Editing a minibinder against a Burkholderiales STAS/SEC14 domain-containing protein

The starting design was a 63-residue minibinder that laid two helices against a largely looped face of its target, a STAS/SEC14 domain-containing protein from Burkholderiales. All structures here were computed, and every effect on binding is a judgement drawn from a prediction model's assessment of the interface, not a measurement.

Target sequence: MSLSNETLFKPHGYFSVRVEGQILLTEVTGPWNLELVEYWATQTRELAQNFRKDHPYVAVTVIRGSMLCPPDALERVAQGVAYARQNLACVGHCIVVAPDVDGREIVRNAYQRIGLGLFFADLEQALHWASQCLSKFRSDGDQTSDRVCKEVCGSEAAD

Starting binder: PSKSAAEAELRRLMRKFLREYRRSRGDPDERYNRLEYIEFVIYLYRENGFDVRDLFEIIARNL

Structure prediction before any mutation:
Amino acid sequence: MSLSNETLFKPHGYFSVRVEGQILLTEVTGPWNLELVEYWATQTRELAQNFRKDHPYVAVTVIRGSMLCPPDALERVAQGVAYARQNLACVGHCIVVAPDVDGREIVRNAYQRIGLGLFFADLEQALHWASQCLSKFRSDGDQTSDRVCKEVCGSEAAD
Amino acid sequence: PSKSAAEAELRRLMRKFLREYRRSRGDPDERYNRLEYIEFVIYLYRENGFDVRDLFEIIARNL
């Protein structure tokens, strides 16, 4: 069957997306379907198109209710994540999901396969990670890196 | 979670969505959406290494 007719159904679930500094913040309440993901992908591309490699962004997705979606919706999310890394200036993407959200633990492997395996229990932790990601990316142009600095810091701490 | 806990949760979700599917009579959009979630439960069951024949038995008993 051709996928050209797959948008005959209403979007299910709810989302909003906005930019705050270098954070592209999505808030979604699941479960959702492919039709919702198509709207998300469109709005995300529009909002993120002005970031550049020298001024990149981190995506943070807050999920409420449920993480469940049909397999075609998950595949579409995977395409969107790959697109953002390849064609937009996205340098990281993490998930904020409380332990009581439906499906959290049973979907983890599926989300990990598409590059969304980093879960935080709360937004503050995710924003700290995102800040570290942005700082490390801007200041770390190669591998003259925190690793080398950490070994020296270990010796310096002994100093 | 433990493997047995994950399997039990997936079986619970399957029964839940089958029940919602039956109760969505007269709403084609909701019925289709519930079938899609059932497909995802089957996907996750296989992903976690469980025998999907157990889910098909649940489906057969519950339509």

On the binder's first helix, Leu10 rested on target Ile106, while Leu13 and Phe17 met target Leu68. The second helix ran from Asp29, Tyr32 and Asn33, beside the target loop spanning Phe9 to His12, through Tyr37 and Phe40, over the nonpolar stretch around target Pro70, to Leu44 and Glu47. Each step was made on the baseline, the best design up to that point, and compared with it. Edits always refer to binder positions.

Step 1 was E47L, replacing a second-helix glutamate that formed a salt bridge with target Arg113. The edit was predicted to be tolerated, with about the same result, and the baseline stayed. Leu47 lay against target Ala110 and Arg113, so nonpolar contact may have made up for the lost charge pair.

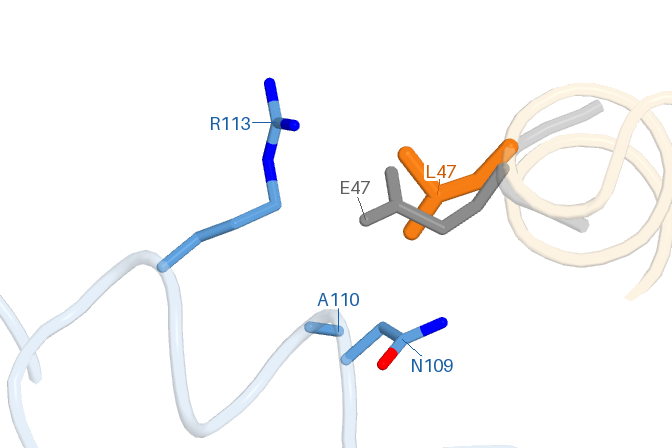
E47L near target Asn109, Ala110 and Arg113, with the old side chain gray, the new one orange and target residues blue. Throughout, dashed lines are the polar contacts of just the one model drawn; only those that persist from model to model count as bonds in the text.

Step 2 combined L10M+Y37F. Leu10 had touched target Ile106, while Tyr37 had contacted target Pro31, Trp32, Cys69 and Pro70 and hydrogen-bonded to the Trp32 backbone. The pair was expected to enhance affinity and became the baseline. Met10 stayed on Ile106, Phe37 kept Pro31, Trp32 and Pro70, and binder Tyr43 gained contact with target Pro71. A plain ring may suit this mostly nonpolar patch, but the step could not apportion the credit.

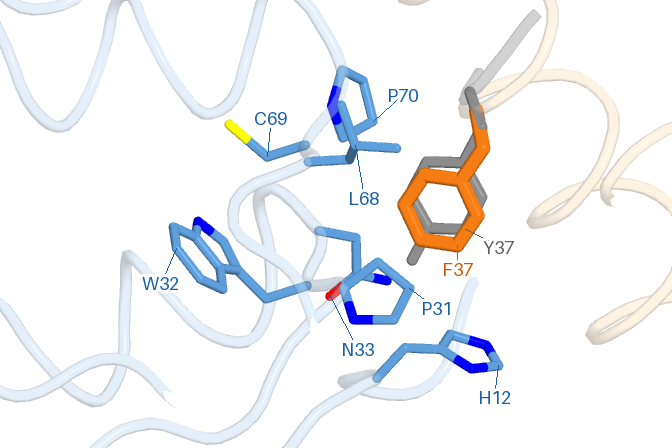
Y37F among target Pro31, Trp32, Cys69 and Pro70.

In step 3, E30L replaced a second-helix glutamate that only grazed target His12. This was predicted to destabilize the complex and was dropped. The variant could not be placed reliably on the target, and so faint an original contact does not explain the loss.

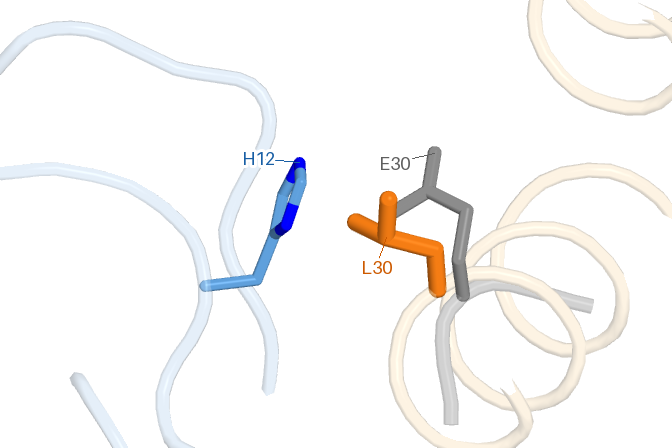
E30L beside target His12.

Step 4, E30N+E36V, changed that glutamate again along with Glu36, which leaned on target Pro70. The result was expected to be a weaker binder and was not kept. Its position on the target was uncertain. Valine is shorter and less favorable in a helix than glutamate, but either edit could have been responsible.

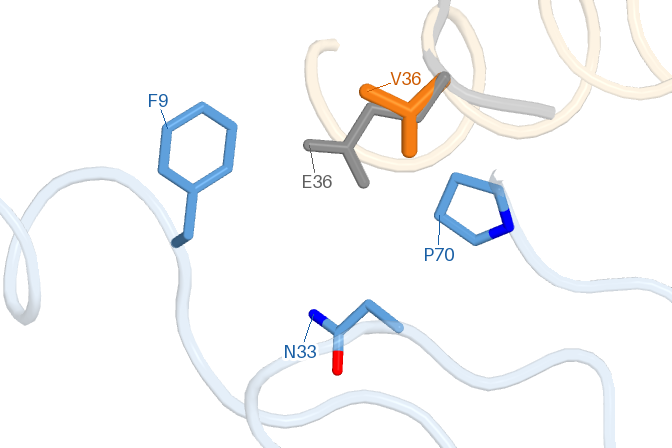
E36V with target Phe9, Asn33 and Pro70.

Step 5 made A6Y+R12K in the first helix, where Ala6 brushed target Ile106 and Arg12 formed a salt bridge with target Asp102. The pair was predicted to be severely damaging and was discarded. No dependable binding arrangement emerged. Tyrosine might crowd the space beside Ile106, or lysine might not reproduce arginine's two-pronged hold on a carboxylate.

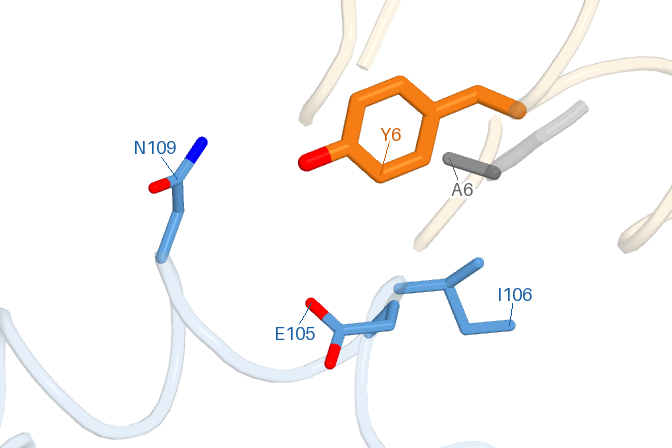
A6Y near target Glu105, Ile106 and Asn109.

Step 6, E47D, shortened the binder's salt-bridge partner for target Arg113 by one carbon. Affinity was expected to fall sharply, so Glu47 stayed. The model could not settle on a complex. Since leucine had been tolerated, negative charge seems neither necessary nor sufficient here; aspartate may offer too little reach and nonpolar surface, and it favors helices less than either alternative.

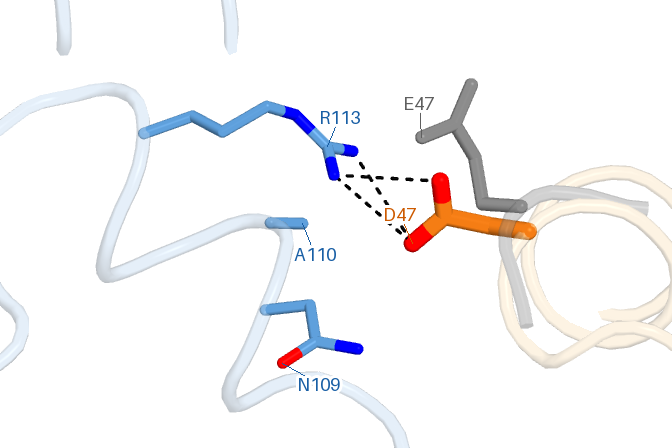
E47D facing target Ala110 and Arg113.

Step 7 applied the same shortening, E30D, to the glutamate at the fringe of target His12. It was predicted to destabilize the complex greatly and was rejected. With no trustworthy placement to inspect, the cause remained open, though keeping the charge was evidently not enough.

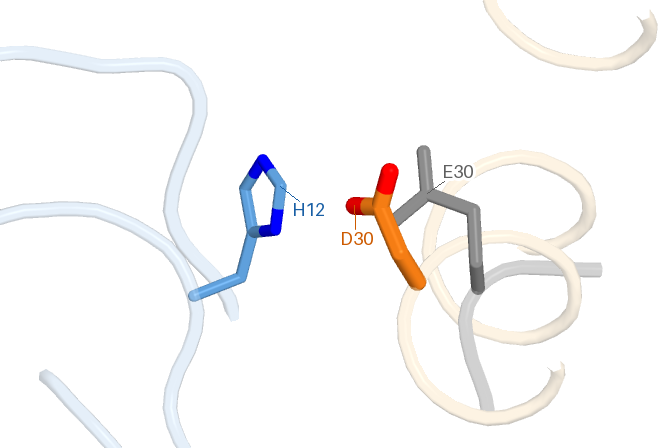
E30D next to target His12.

Step 8 introduced two tyrosines, A5Y+N33Y. Ala5 in the first helix had no consistent target contact, whereas binder Asn33 lay against target His12. The variant was expected to bind more weakly and was set aside. Its docking was unresolved. A large ring at position 33 might not fit against the target loop, although A5Y may also have contributed.

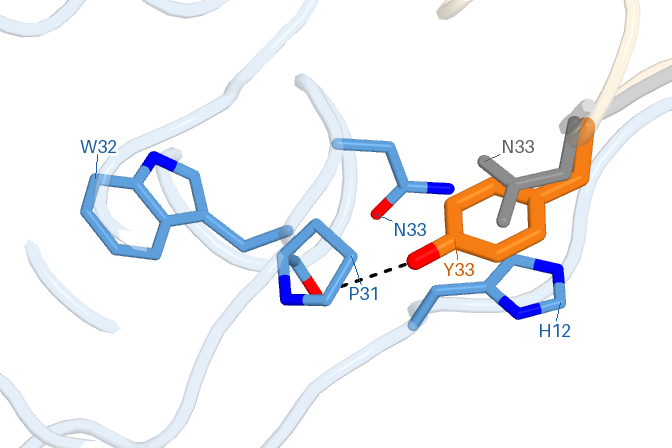
N33Y among target His12, Pro31, Trp32 and Asn33.

In step 9, L44E put an acid in place of the second-helix leucine covering target Ile106 and Val107. The edit was predicted to be highly damaging, and Leu44 was retained. No reliable complex was obtained. Pressing a carboxylate against two hydrocarbon side chains would strip it of water without offering a partner, a likely reason for the loss.

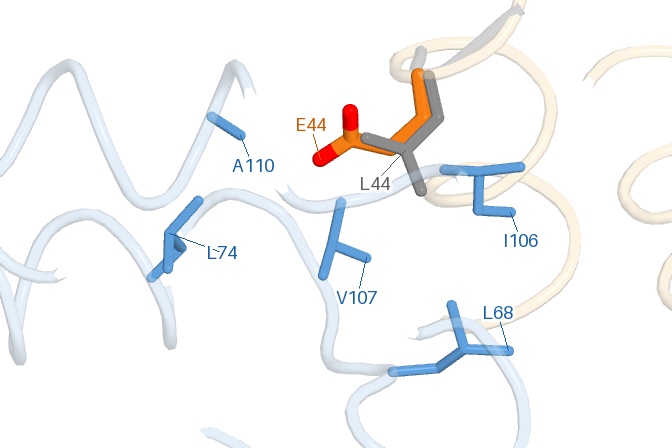
L44E laid onto the baseline's pose, near target Ile106, Val107 and Ala110.

Step 10 was E36D, at the binder glutamate resting on target Pro70. A much weaker binder was expected, and the baseline was unchanged. The model gave no firm orientation for it. The charge was the same, so glutamate's extra carbon may matter for reaching the proline ring or for keeping the helix in shape.

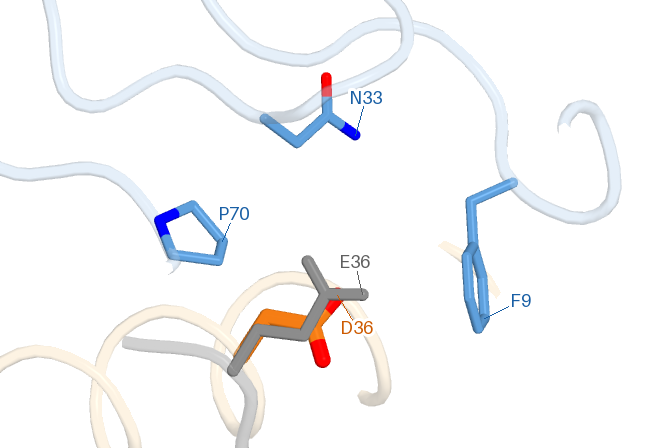
E36D with target Phe9, Asn33 and Pro70.

Step 11 tested R12N, exchanging the arginine paired with target Asp102 for a short, neutral amide. This was expected to reduce affinity greatly and went no further. Although the variant could not be positioned with confidence, asparagine lacks both the charge and the length for that salt bridge, which probably accounts for the result.

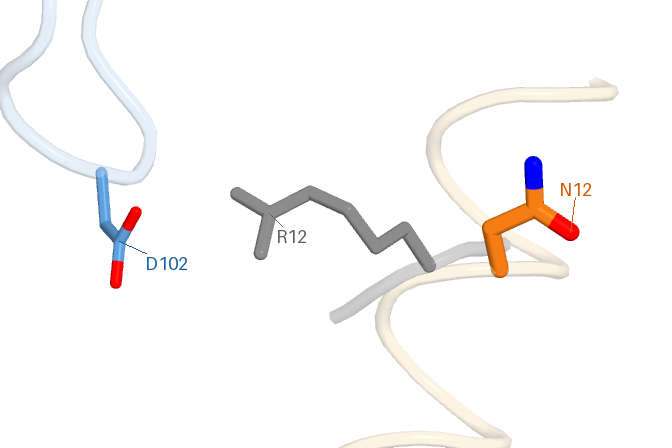
R12N opposite target Asp102.

Step 12 paired L13F+L44K. Leu13 had sat against target Leu68 and Asp102, and Leu44 against target Ile106 and Val107. Strong destabilization of the complex was predicted, and neither edit was kept. The binding geometry was left undetermined. Lysine, like glutamate earlier, would bring charge to a nonpolar patch, but crowding by Phe13 could not be excluded.

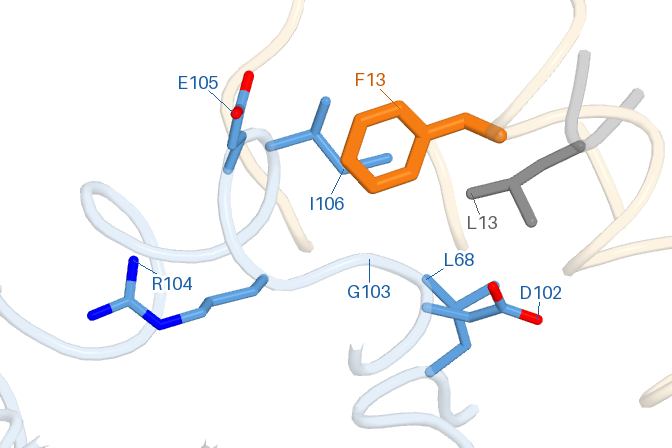
L13F laid onto the baseline's pose, near target Leu68, Asp102 and Ile106.

Step 13, E30Q, kept the length of the glutamate skimming target His12 but removed its charge. The edit was predicted to be damaging and was not adopted. Again there was no convincing placement. Neither length nor charge alone had substituted for Glu30, a sensitivity that its contacts with the target do not explain.

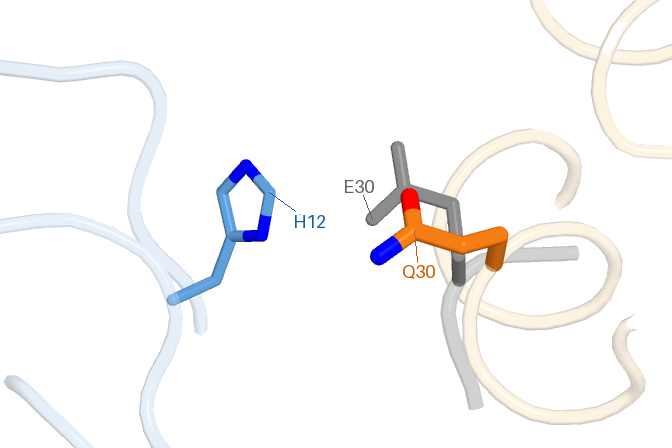
E30Q alongside target His12.

In step 14, F40V trimmed the second-helix phenylalanine that spread across target Leu68, Cys69, Pro70, Pro71 and Leu74. The edit was predicted to be advantageous and joined the baseline. Val40 touched only Cys69 and Pro70, and binder Phe37 lost its contact with Pro70. The lost contacts do not account for a gain; perhaps the smaller side chain let the helix sit more comfortably against the loop.

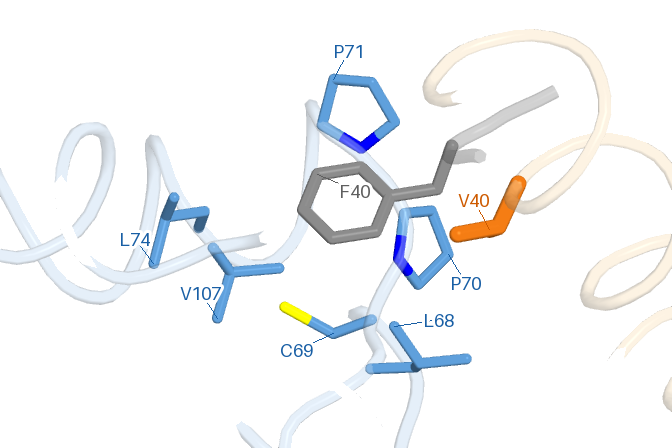
F40V against target Leu68, Cys69, Pro70, Pro71 and Leu74.

Step 15 reversed a charge with R34E, at a second-helix arginine that hydrogen-bonded to target His12. It was expected to reduce affinity, so Arg34 stayed. Glu34 scarcely reached the histidine, suggesting that the shorter side chain gave up a useful contact and supplied nothing in return.

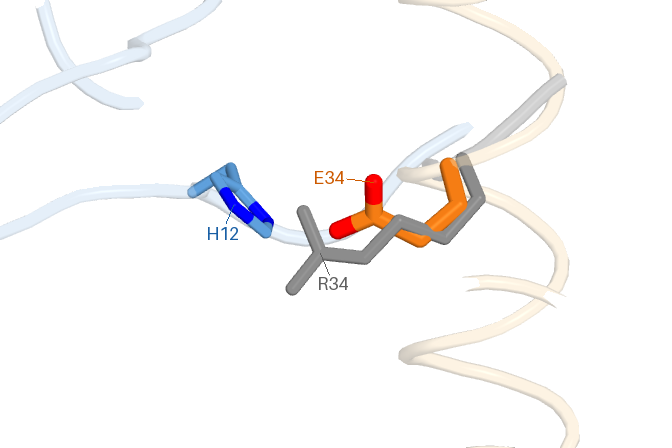
R34E near target His12.

Step 16 made E9F+L44V. Binder Glu9 had hydrogen-bonded to the backbone of target Gly103 and touched Ile106, while lying close to the like-charged Asp102; Leu44 had covered target Ile106 and Val107. The pair was predicted to be very damaging and was abandoned. No well-defined complex resulted. Phenylalanine cannot make that hydrogen bond, and valine may fall short of the patch, but the two effects could not be separated.

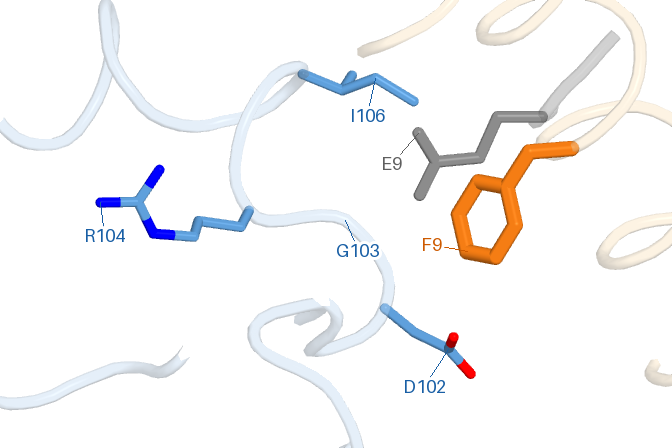
E9F beside target Asp102, Gly103 and Ile106.

Step 17, F37Y, restored the hydroxyl to a ring that now contacted target His12, Pro31 and Trp32. The variant was expected to be a far weaker binder, and Phe37 remained. Tyr37 regained target Pro70 and the hydrogen bond to the Trp32 backbone, and binder Asn33 gained one to His12. However, binder Val40 lost target Cys69, and Leu44 lost target Val107. Accommodating the hydroxyl may have shifted the helix at the expense of nonpolar contact. This isolated a preference for phenylalanine, at least with Val40 present.

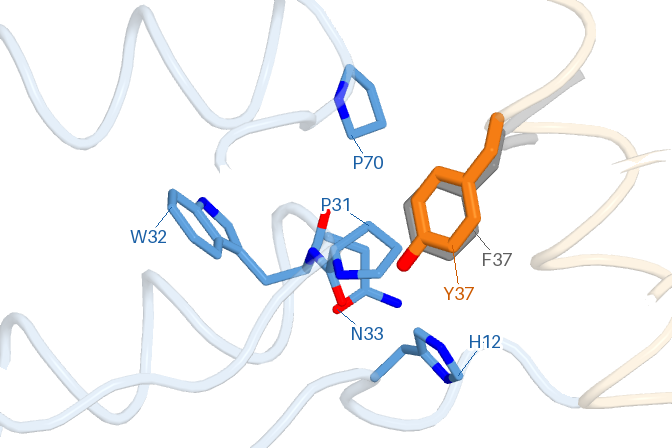
F37Y among target His12, Pro31, Trp32 and Pro70.

In step 18, R34Y replaced the arginine hydrogen-bonded to target His12 with an aromatic residue. It was predicted to stabilize the complex greatly and was carried forward. Tyr34 packed against the histidine, and a broad ring may suit that side chain better than a flexible arginine does. Binder Leu44 lost target Val107 here too, so that loss alone is unlikely to explain step 17.

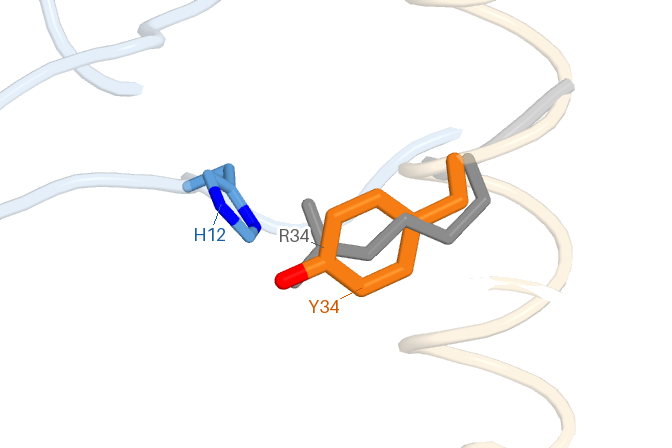
R34Y at target His12.

Step 19, Y32F, removed the hydroxyl from the second-helix tyrosine lying on target Phe9. The edit was expected to lower affinity and was not kept. Phe32 made no persistent target contact, although a close approach of like charges between binder Glu36 and target Glu35 also disappeared. The hydroxyl may help hold the ring in place, but no hydrogen bond to the target was identified to explain this.

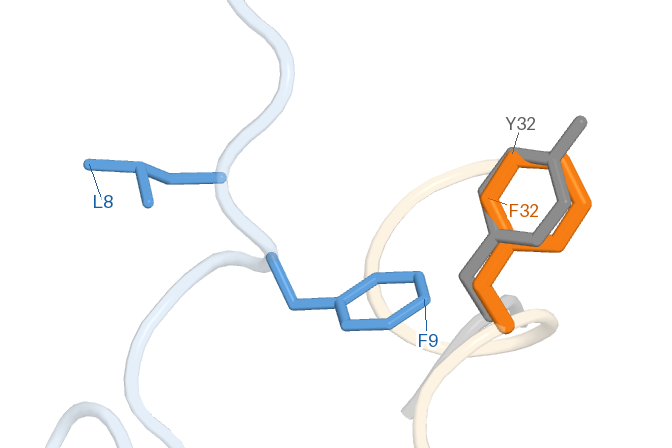
Y32F near target Leu8 and Phe9.

The best design overall was the baseline from step 18, carrying L10M+R34Y+Y37F+F40V. It was expected to be a much stronger binder than the starting design, and its interface was modelled with confidence.

Final binder: PSKSAAEAEMRRLMRKFLREYRRSRGDPDERYNYLEFIEVVIYLYRENGFDVRDLFEIIARNL

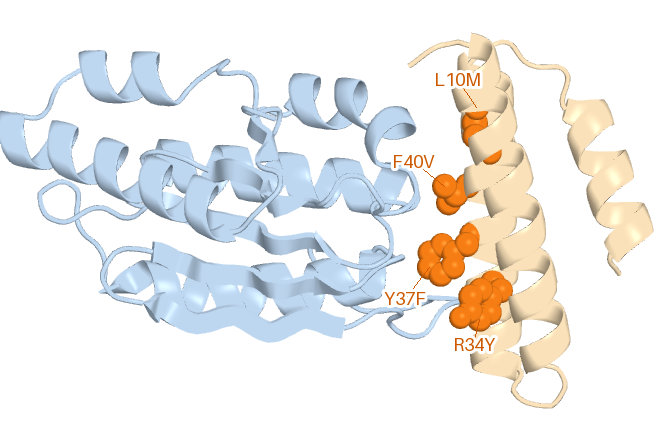
The whole final complex, with the target pale blue, the binder pale orange and side chains that differ from the start as orange spheres.

The predictions favor a binder with nonpolar side chains of the right size along its second helix: phenylalanine at 37 against target Pro31 and Trp32, the smaller valine at 40 against target Cys69 and Pro70, and leucine at 44 on target Ile106. At the target's Phe9 to His12 loop, they favor tyrosines at 32 and 34, with binder Asn33 left to hydrogen-bond to His12. On the first helix, they favor arginine at 12, which joined binder Lys16 in pairing with target Asp102. Binder Glu9, Met10 and Leu13 also lined the interface, though none was tested alone. Position 47 accepted either glutamate or leucine.

The predictions argue against charge at 44, an acid at 34, asparagine at 12, shortening Glu36 or Glu47 to aspartate, and replacing Glu30, despite its faint contact. They also caution against adding a hydroxyl at 37 or removing the one at 32. Against this target, extra contacts or hydrogen bonds did not reliably mean stronger predicted binding.